User: The target is a MerR family transcriptional regulator from a Bacteroidales bacterium.

Target sequence: MEDSNRLYYSIGEVAKELEVSLPTLRFWETEFSQIKPHKNKRGVRFYTKKDIELLKQIHYLTKTCGYTIEGTKNYLNTKLVSDNKDENNTVNVELVRSLNEIKDFLLELKENL

Starting nanobody, numbered sequentially: QVQLQESGGGLVQPGGSLRLSCTASESLAGIYEMGWYRQISGKERELVARIILSKDTTDYSDSVKGRFTITRDNTKNTVYLQMNSLKRGDTAVYYCNAMIQRGGDFEYIWGQGTQVTVSS

Folding the sequences together gives this model.
């Protein structure tokens, strides 16, 4: 059962769910600039739900469909252009990301007081 | 199987310099990324510098930016870490690593580590 209410996931949790190694996720972060993991104040890297959806697409395209890395980049760039008109889904993803960033910022301010 | 050998560690005064070397047992052409990590006593291993060999691009931690430089020599299968303006906080065991592909997945290979001590 997927936890759809969760705002962010650690890199280890994503590696476990996708059944890939941590260096494989590092490789995808390097190759796909759309994936922008954040750090909390403890230095732990985390992914948003949008990042996880992108990682799942990359996993499927490379492992199941046989796309090269460049083919996957081209596919994602084409899909991102066509998806720019889905404003409701875009707003929901950006709201979740913004709430996480505000939460991390407020926690940092609290500890500096 | 790829093996990594570090060298160049030692004792140096604050403000001094050291150059670390990491030689791979195989050609660098088959390696996606090489890098340097360090383990300061009592802490977890942290990134220092890395180079993506196919793209010749580099990445540095904020704490070493402007002081450390990672370079490579394909003819010697070697990656270097030039460490300048060393500080006491740079004291650590420095590990070379390489990211290689095995099947449909990637893995890290680690060297044995070399000690760098910055002390007066």
């Amino acid at each position: 059962m997927e936890d759809s209410n969760r705002l962010y996931y650690s890199i280890g949790e994503v590696a476990k769910e996708l059944e890939v190694s941590l260096p494989t996720l590092r490789f995808w972060e390097t190759e796909f600039s759309q994936i922008k993991p954040h750090k909390n104040k403890r230095g732990v890297r985390f992914y948003t739900k949008k990042d996880i959806e992108l990682l799942k697409q990359i996993h499927y395209l490379t492992k199941t469909c046989g796309y090269t890395i460049e083919g996957t980049k081209n596919y994602l760039n084409t899909k991102l252009v066509s998806d720019n008109k889905d404003e409701n889904n875009t707003v929901n993803v950006e709201l979740v990301r913004s709430l996480n960033e505000i939460k991390d910022f407020l926690l940092e301010l609290k500890e500096n007081l | 199987q790829v093996q990594l050998q570090e060298s160049g560690g030692g004792l140096v005064q604050p403000g001094g310099s050291l150059r670390l070397s990491c030689t791979a047992s195989e050609s660098l052409a088959g390696i996606y990324e090489m890098g340097w990590y360090r383990q300061i006593s009592g802490k977890e291993r942290e990134l220092v510098a890395r180079i993506i060999l196919s793209k010749d691009t580099t990445d540095y931690s904020d704490s070493v930016k402007g002081r450390f430089t990672i370079t490579r020599d394909n003819t010697k299968n070697t990656v270097y870490l030039q460490m300048n303006s060393l500080k006491r906080g740079d004291t650590a065991v420095y590990y070379c690593n390489a990211m290689i592909q095995r099947g449909g997945d990637f893995e890290y290979i680690w060297g044995q580590g070399t000690q760098v001590t910055v002390s007066s």

Advisor: All structures and binding effects discussed here are computed by a model rather than measured.

User: The binder's R50, in CDR2, rests against the target's R26 despite their like charges. Is R50F likely to make the binder stickier?

Advisor: No, likely far less sticky, with no reliable placement on the target. Removing the repulsion is apparently not enough; arginine's flexible, polar side chain may fit where a rigid ring cannot. The starting design remains the current lead.

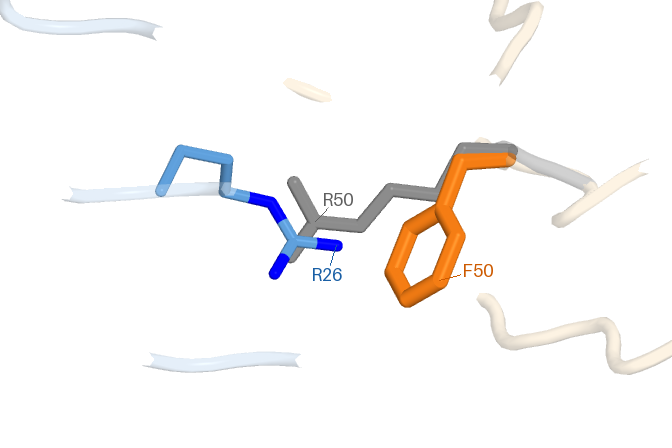
R50F beside target R26, overlaid on the earlier pose, with the old side chain gray, the new one orange and target residues blue. Dashes in these pictures mark polar contacts in a single prediction; the discussion ignores those that don't recur across predictions.

User: L28 in CDR1 has no stable target contact, and E107 in CDR3 grazes target P23. What do L28N and E107Q together do to predicted affinity?

Advisor: They reduce it sharply, leaving the binding geometry uncertain. Such sparse contacts don't explain the loss, and neither replacement can be singled out.

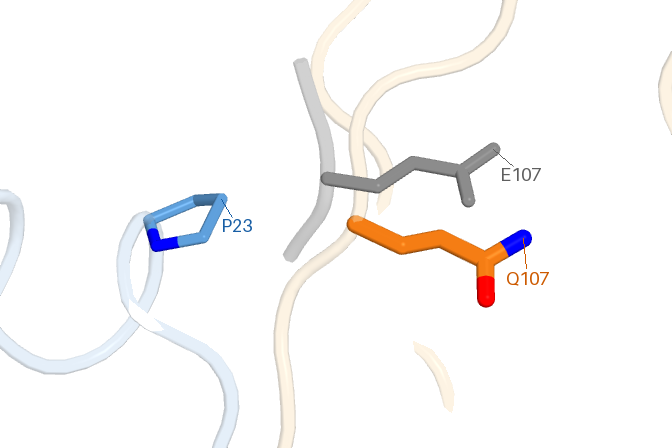
E107Q near target P23.

User: E33 in CDR1 forms a salt bridge with target R26. Would E33I disrupt binding?

Advisor: Yes, predicted binding is severely disrupted, with no convincing complex. Isoleucine cannot pair with the arginine's positive charge, which probably matters all the more with the binder's R50 nearby.

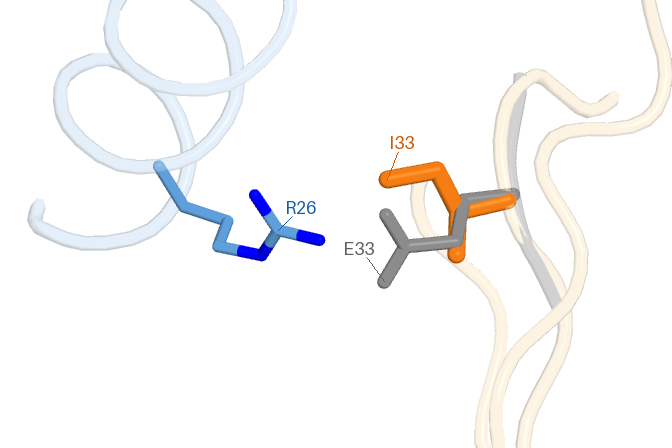
E33I near target R26, overlaid on the earlier pose.

User: Is E33N, a polar replacement at that same salt bridge, likely to make the binder stickier?

Advisor: No, likely much less sticky, again without a settled position. Asparagine is shorter and neutral, so both variants suggest a need for glutamate's charge and perhaps its reach.

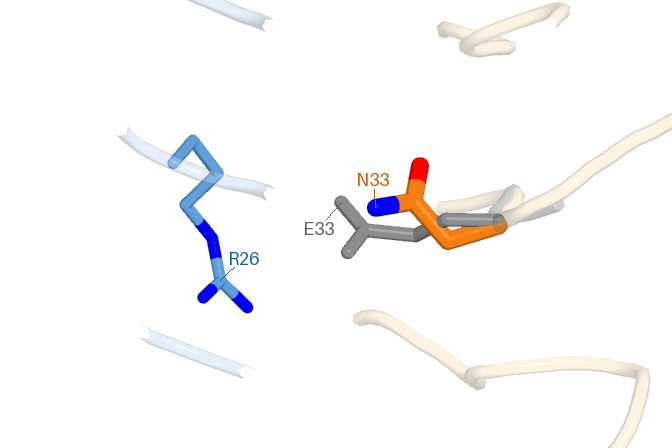
E33N near target R26, overlaid on the earlier pose.

User: Y32 in CDR1 lies against target F27, T30 and E31, hydrogen bonding to E31. D105 in CDR3 hydrogen bonds to target S21 and T24. How do Y32M and D105S together affect predicted affinity?

Advisor: It falls steeply, and no dependable arrangement emerges. Losing the ring, the carboxylate or both could be responsible.

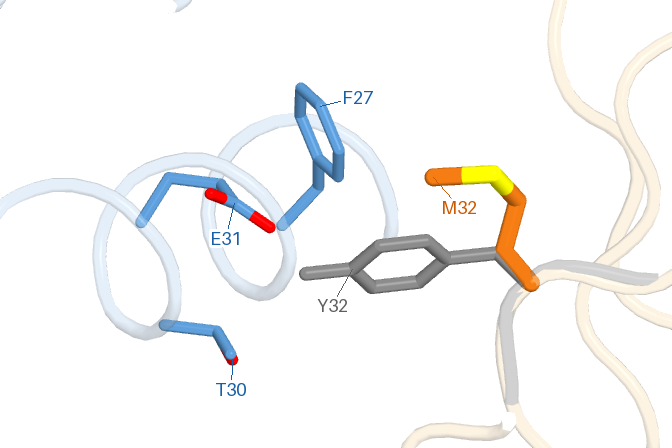
Y32M by target F27, T30 and E31, overlaid on the earlier pose.

User: Would Y32M alone, at those same contacts, disrupt binding?

Advisor: Yes, modelled binding suffers badly and the placement is unresolved, so this replacement is damaging even without D105S. Methionine is hydrophobic but lacks the flat ring and hydroxyl that seem to suit this helical patch.

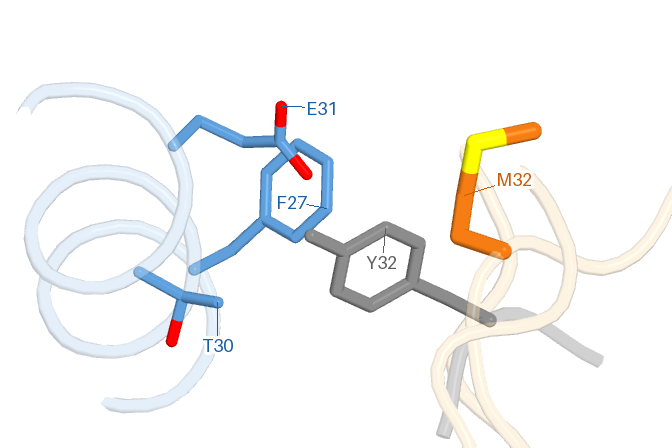
Y32M by target F27, T30 and E31.

User: F106 in CDR3 leans on target P23, T24 and F27, while its backbone hydrogen bonds to S21 and T24. Is F106L likely to make the binder stickier?

Advisor: No, likely far less sticky, with no trustworthy fit. Branched leucine may sit poorly where the flat ring lies in this loop.

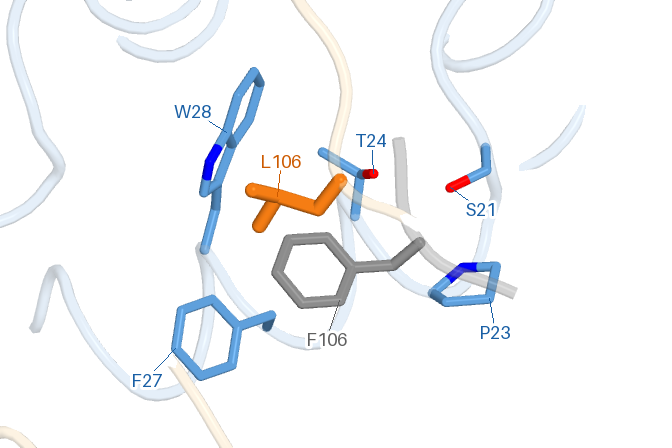
F106L among target S21, P23, T24, F27 and W28.

User: What does Y32N do to predicted affinity, given the tyrosine's contacts with target F27, T30 and E31?

Advisor: It reduces it greatly, and the model cannot place the binder with confidence. With a hydrophobic and a polar substitute both losing, tyrosine probably serves by combining packing and hydrogen bonding.

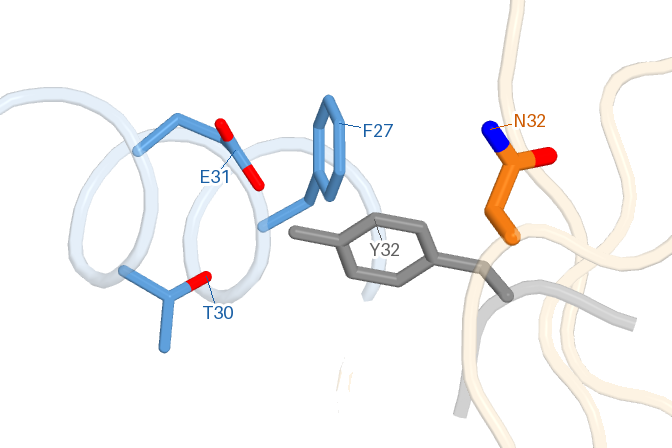
Y32N by target F27, T30 and E31.

User: Would D105G, removing the side chain at the hydrogen bonds to target S21 and T24, disrupt binding?

Advisor: Yes, predicted binding is heavily disrupted, with no clear docking position. This version of the loop may depend on those bonds, or glycine may make it too flexible.

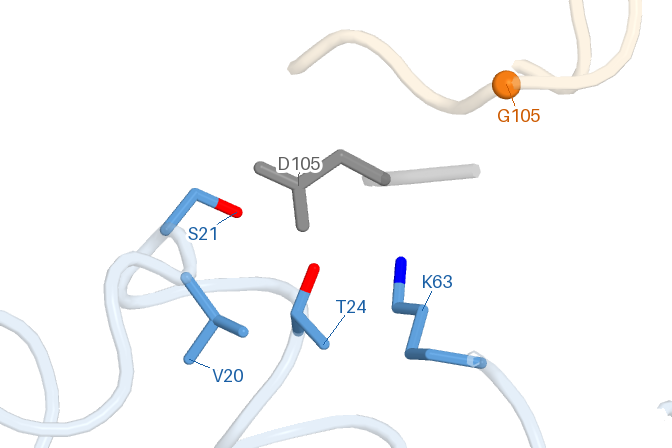
D105G near target V20, S21, T24 and K63, overlaid on the earlier pose.

User: G104 in CDR3 makes a backbone hydrogen bond to target K63, and F106 covers target P23, T24 and F27. Are G104I and F106G together likely to make the binder stickier?

Advisor: Yes, likely stickier, and this variant becomes the current lead. I104 nestles against target T62, K63 and I69, and its backbone hydrogen bonds to W28. G106 keeps the backbone bond to target T24. The binder's M99 and Q101 now reach target F27, and D59 pairs with target R45, while the binder's K55 loses its salt bridge to target E31 and D105 its bond to target S21. CDR3 plausibly reseats around a new hydrophobic anchor, though neither replacement can take the credit alone.

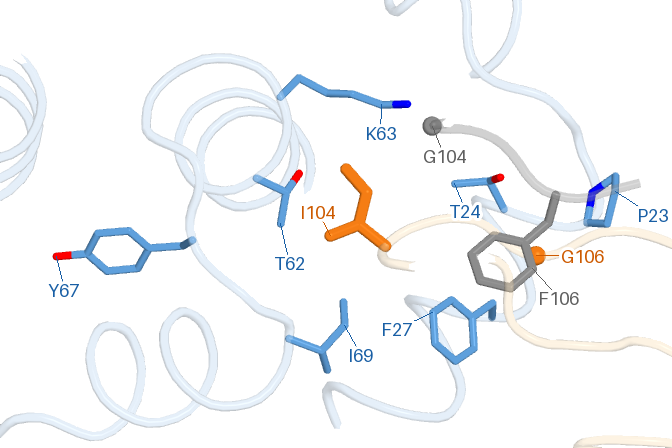
G104I and F106G among target P23, T24, F27, T62, K63, Y67 and I69.

User: In the current lead, Y108 in CDR3 touches target P23 and hydrogen bonds to R26. What does Y108S do to predicted affinity?

Advisor: It leaves it about the same, so the current lead stands. Serine still touches target P23, but the R26 bond goes, as do a few contacts elsewhere, including Y32's hydrogen bond to target E31. The ring at 108 seems dispensable.

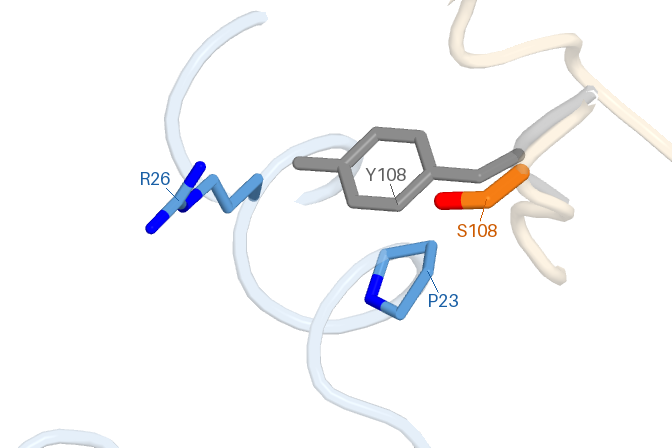
Y108S near target P23 and R26.

User: D59 in CDR2 has that salt bridge to target R45, and G106 its backbone bond to target T24. Would D59P with G106N disrupt binding?

Advisor: Yes, predicted binding drops drastically, with no credible complex. Proline could distort the backbone, or asparagine could crowd the reseated loop; the pair doesn't separate these possibilities.

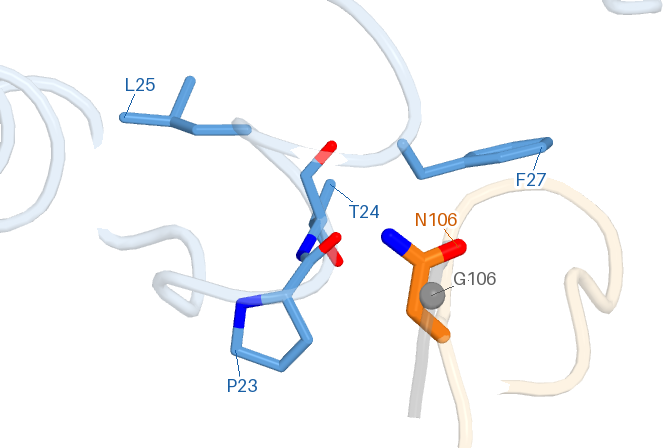
G106N near target P23, T24, L25 and F27, overlaid on the earlier pose.

User: Is G106L alone, at that backbone contact with target T24, likely to make the binder stickier?

Advisor: No, likely much less sticky, and its position is undetermined. Leucine loses here in both versions of the loop. With I104 present, the loop may need glycine's small size or backbone freedom.

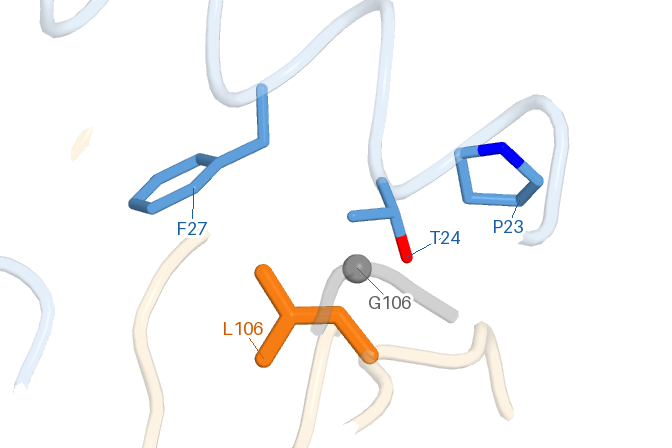
G106L near target P23, T24 and F27.

User: D105 now hydrogen bonds to target T24 and forms a salt bridge with K63. What does D105Y do to predicted affinity?

Advisor: It changes little, and the current lead stays. Tyrosine lies against target T24, and the binder's K55 regains its salt bridge to target E31. These may offset the lost polar contacts, whereas glycine in the earlier loop offered no packing in return.

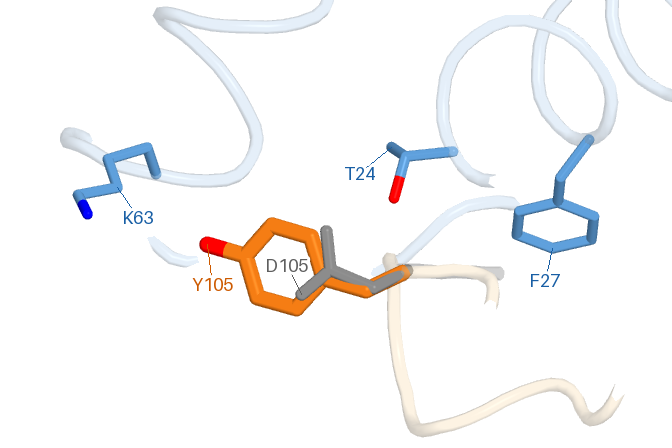
D105Y near target T24, F27 and K63.

User: K55 in CDR2 rests on target T30, and Y108 contacts target P23 and R26. Would K55Y with Y108F disrupt binding?

Advisor: Yes, modelled binding is far weaker, without a reliable orientation. Since 108 tolerates serine, suspicion falls on swapping lysine for a bulky ring near target E31, but K55Y is not tested alone.

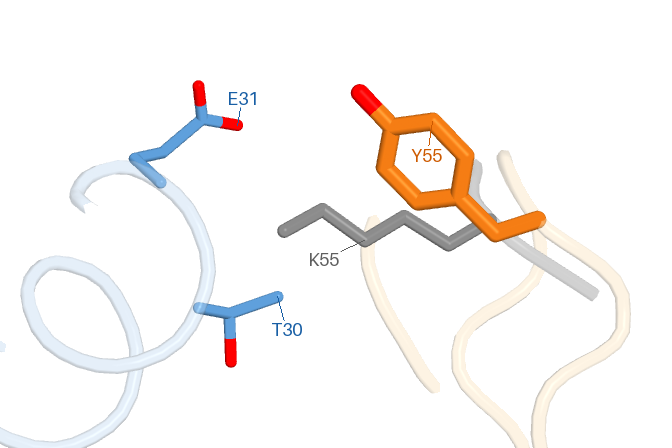
K55Y near target T30 and E31, overlaid on the earlier pose.

User: M99 in CDR3 contacts target P23 and F27, and G106 bonds to target T24. Are M99V and G106L together likely to make the binder stickier?

Advisor: No, likely far less sticky, with no secure placement. G106L causes such a loss by itself, so this says little about valine at 99.

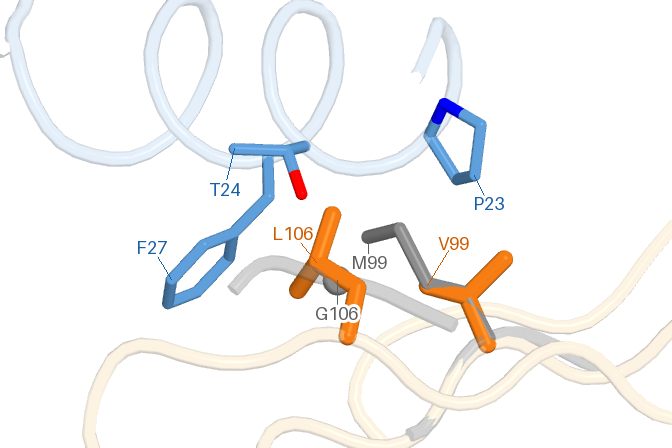
M99V and G106L near target P23, T24 and F27, overlaid on the earlier pose.

User: G103 in CDR3 brushes target F27 and I69, while Y108 meets target P23 and R26. What do G103R and Y108I do to predicted affinity?

Advisor: They leave it roughly unchanged, and neither is kept. R103 only skims target F27, T62, G66, Y67 and I69, and I108 retains the P23 contact without the R26 bond. The binder's R50 and K55 gain polar contacts with target T30 and E31, while D59 loses target R45. These exchanges may simply balance.

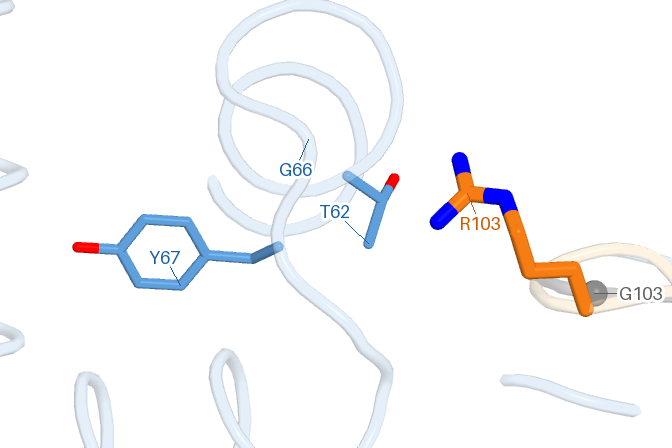
G103R near target T62, G66 and Y67.

User: I100 in CDR3 makes no lasting target contact. Would I100V disrupt binding?

Advisor: No, it enhances predicted binding, and this variant becomes the current lead. Valine has no steady contact either, and D59's salt bridge to target R45 disappears, so contacts don't explain the gain. An effect on loop shape is possible.

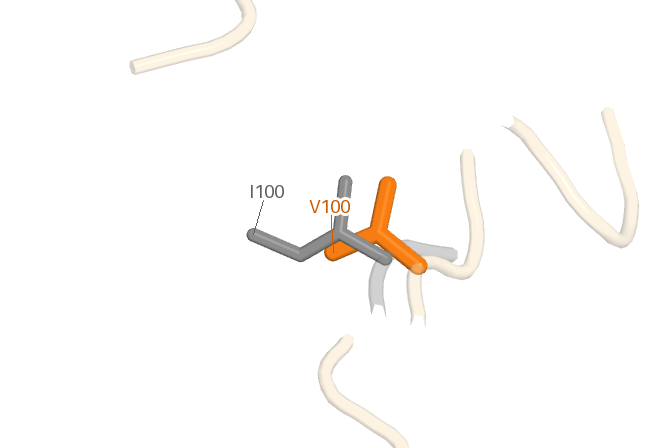
I100V, with no target residue close enough to draw.

User: Q101 in CDR3 lies against target F27. Is Q101R likely to make the binder stickier?

Advisor: Yes, likely stickier, and it is kept. R101 retains the contact with target F27, reaches I69 and forms a salt bridge with E70. Arginine probably suits this spot because its long stem covers hydrophobic surface while its charged tip meets the acid.

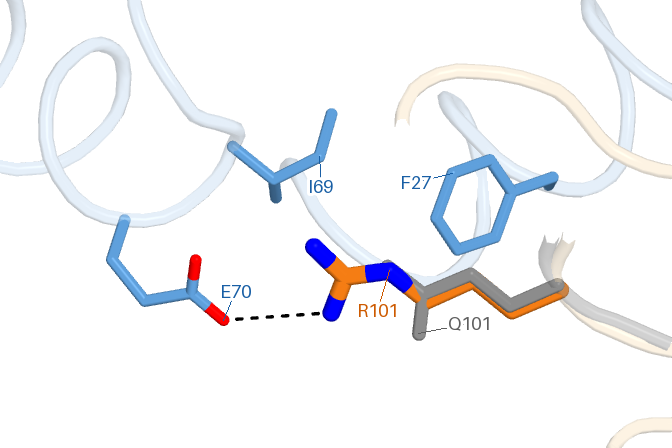
Q101R with target F27, I69 and E70.

User: Which design comes out best overall?

Advisor: That last variant, carrying I100V, Q101R, G104I and F106G. It has a confidently modelled interface and is predicted to bind far better than the start.

Final sequence: QVQLQESGGGLVQPGGSLRLSCTASESLAGIYEMGWYRQISGKERELVARIILSKDTTDYSDSVKGRFTITRDNTKNTVYLQMNSLKRGDTAVYYCNAMVRRGIDGEYIWGQGTQVTVSS

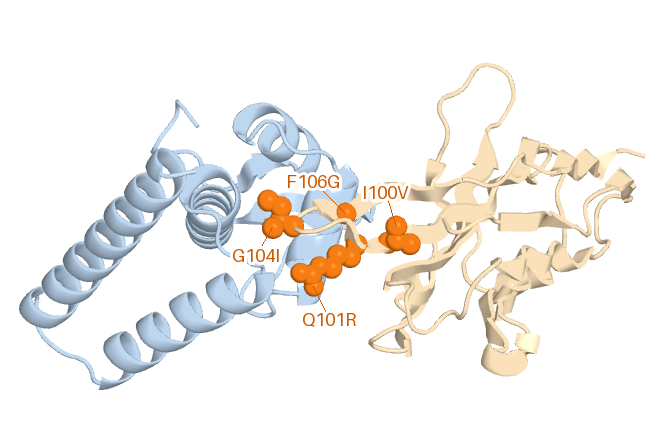
The final complex, with the target pale blue, the binder pale orange and side chains that differ from the start as orange spheres.

User: What does this target want from a binder?

Advisor: The predictions favor covering the target helix that carries P23 through E31. Tyrosine at binder position 32 meets target F27, T30 and E31, and glutamate at 33 pairs with target R26, with R50 alongside. In CDR3, they favor methionine kept at 99 against target R26 and F27, valine at 100, and arginine at 101 reaching target E70. Hydrophobic I104 against target T62, K63 and I69 goes together with glycine at 106, whose backbone bonds to target T24.

Binder positions 103, 105 and 108 look more tolerant in that loop, and D59 is probably secondary, since its salt bridge comes and goes and ends up with target K39. The predictions argue against removing the charge at 33, replacing the tyrosine at 32 with methionine or asparagine, and putting phenylalanine at 50, leucine at 106 or, in the starting loop, glycine at 105.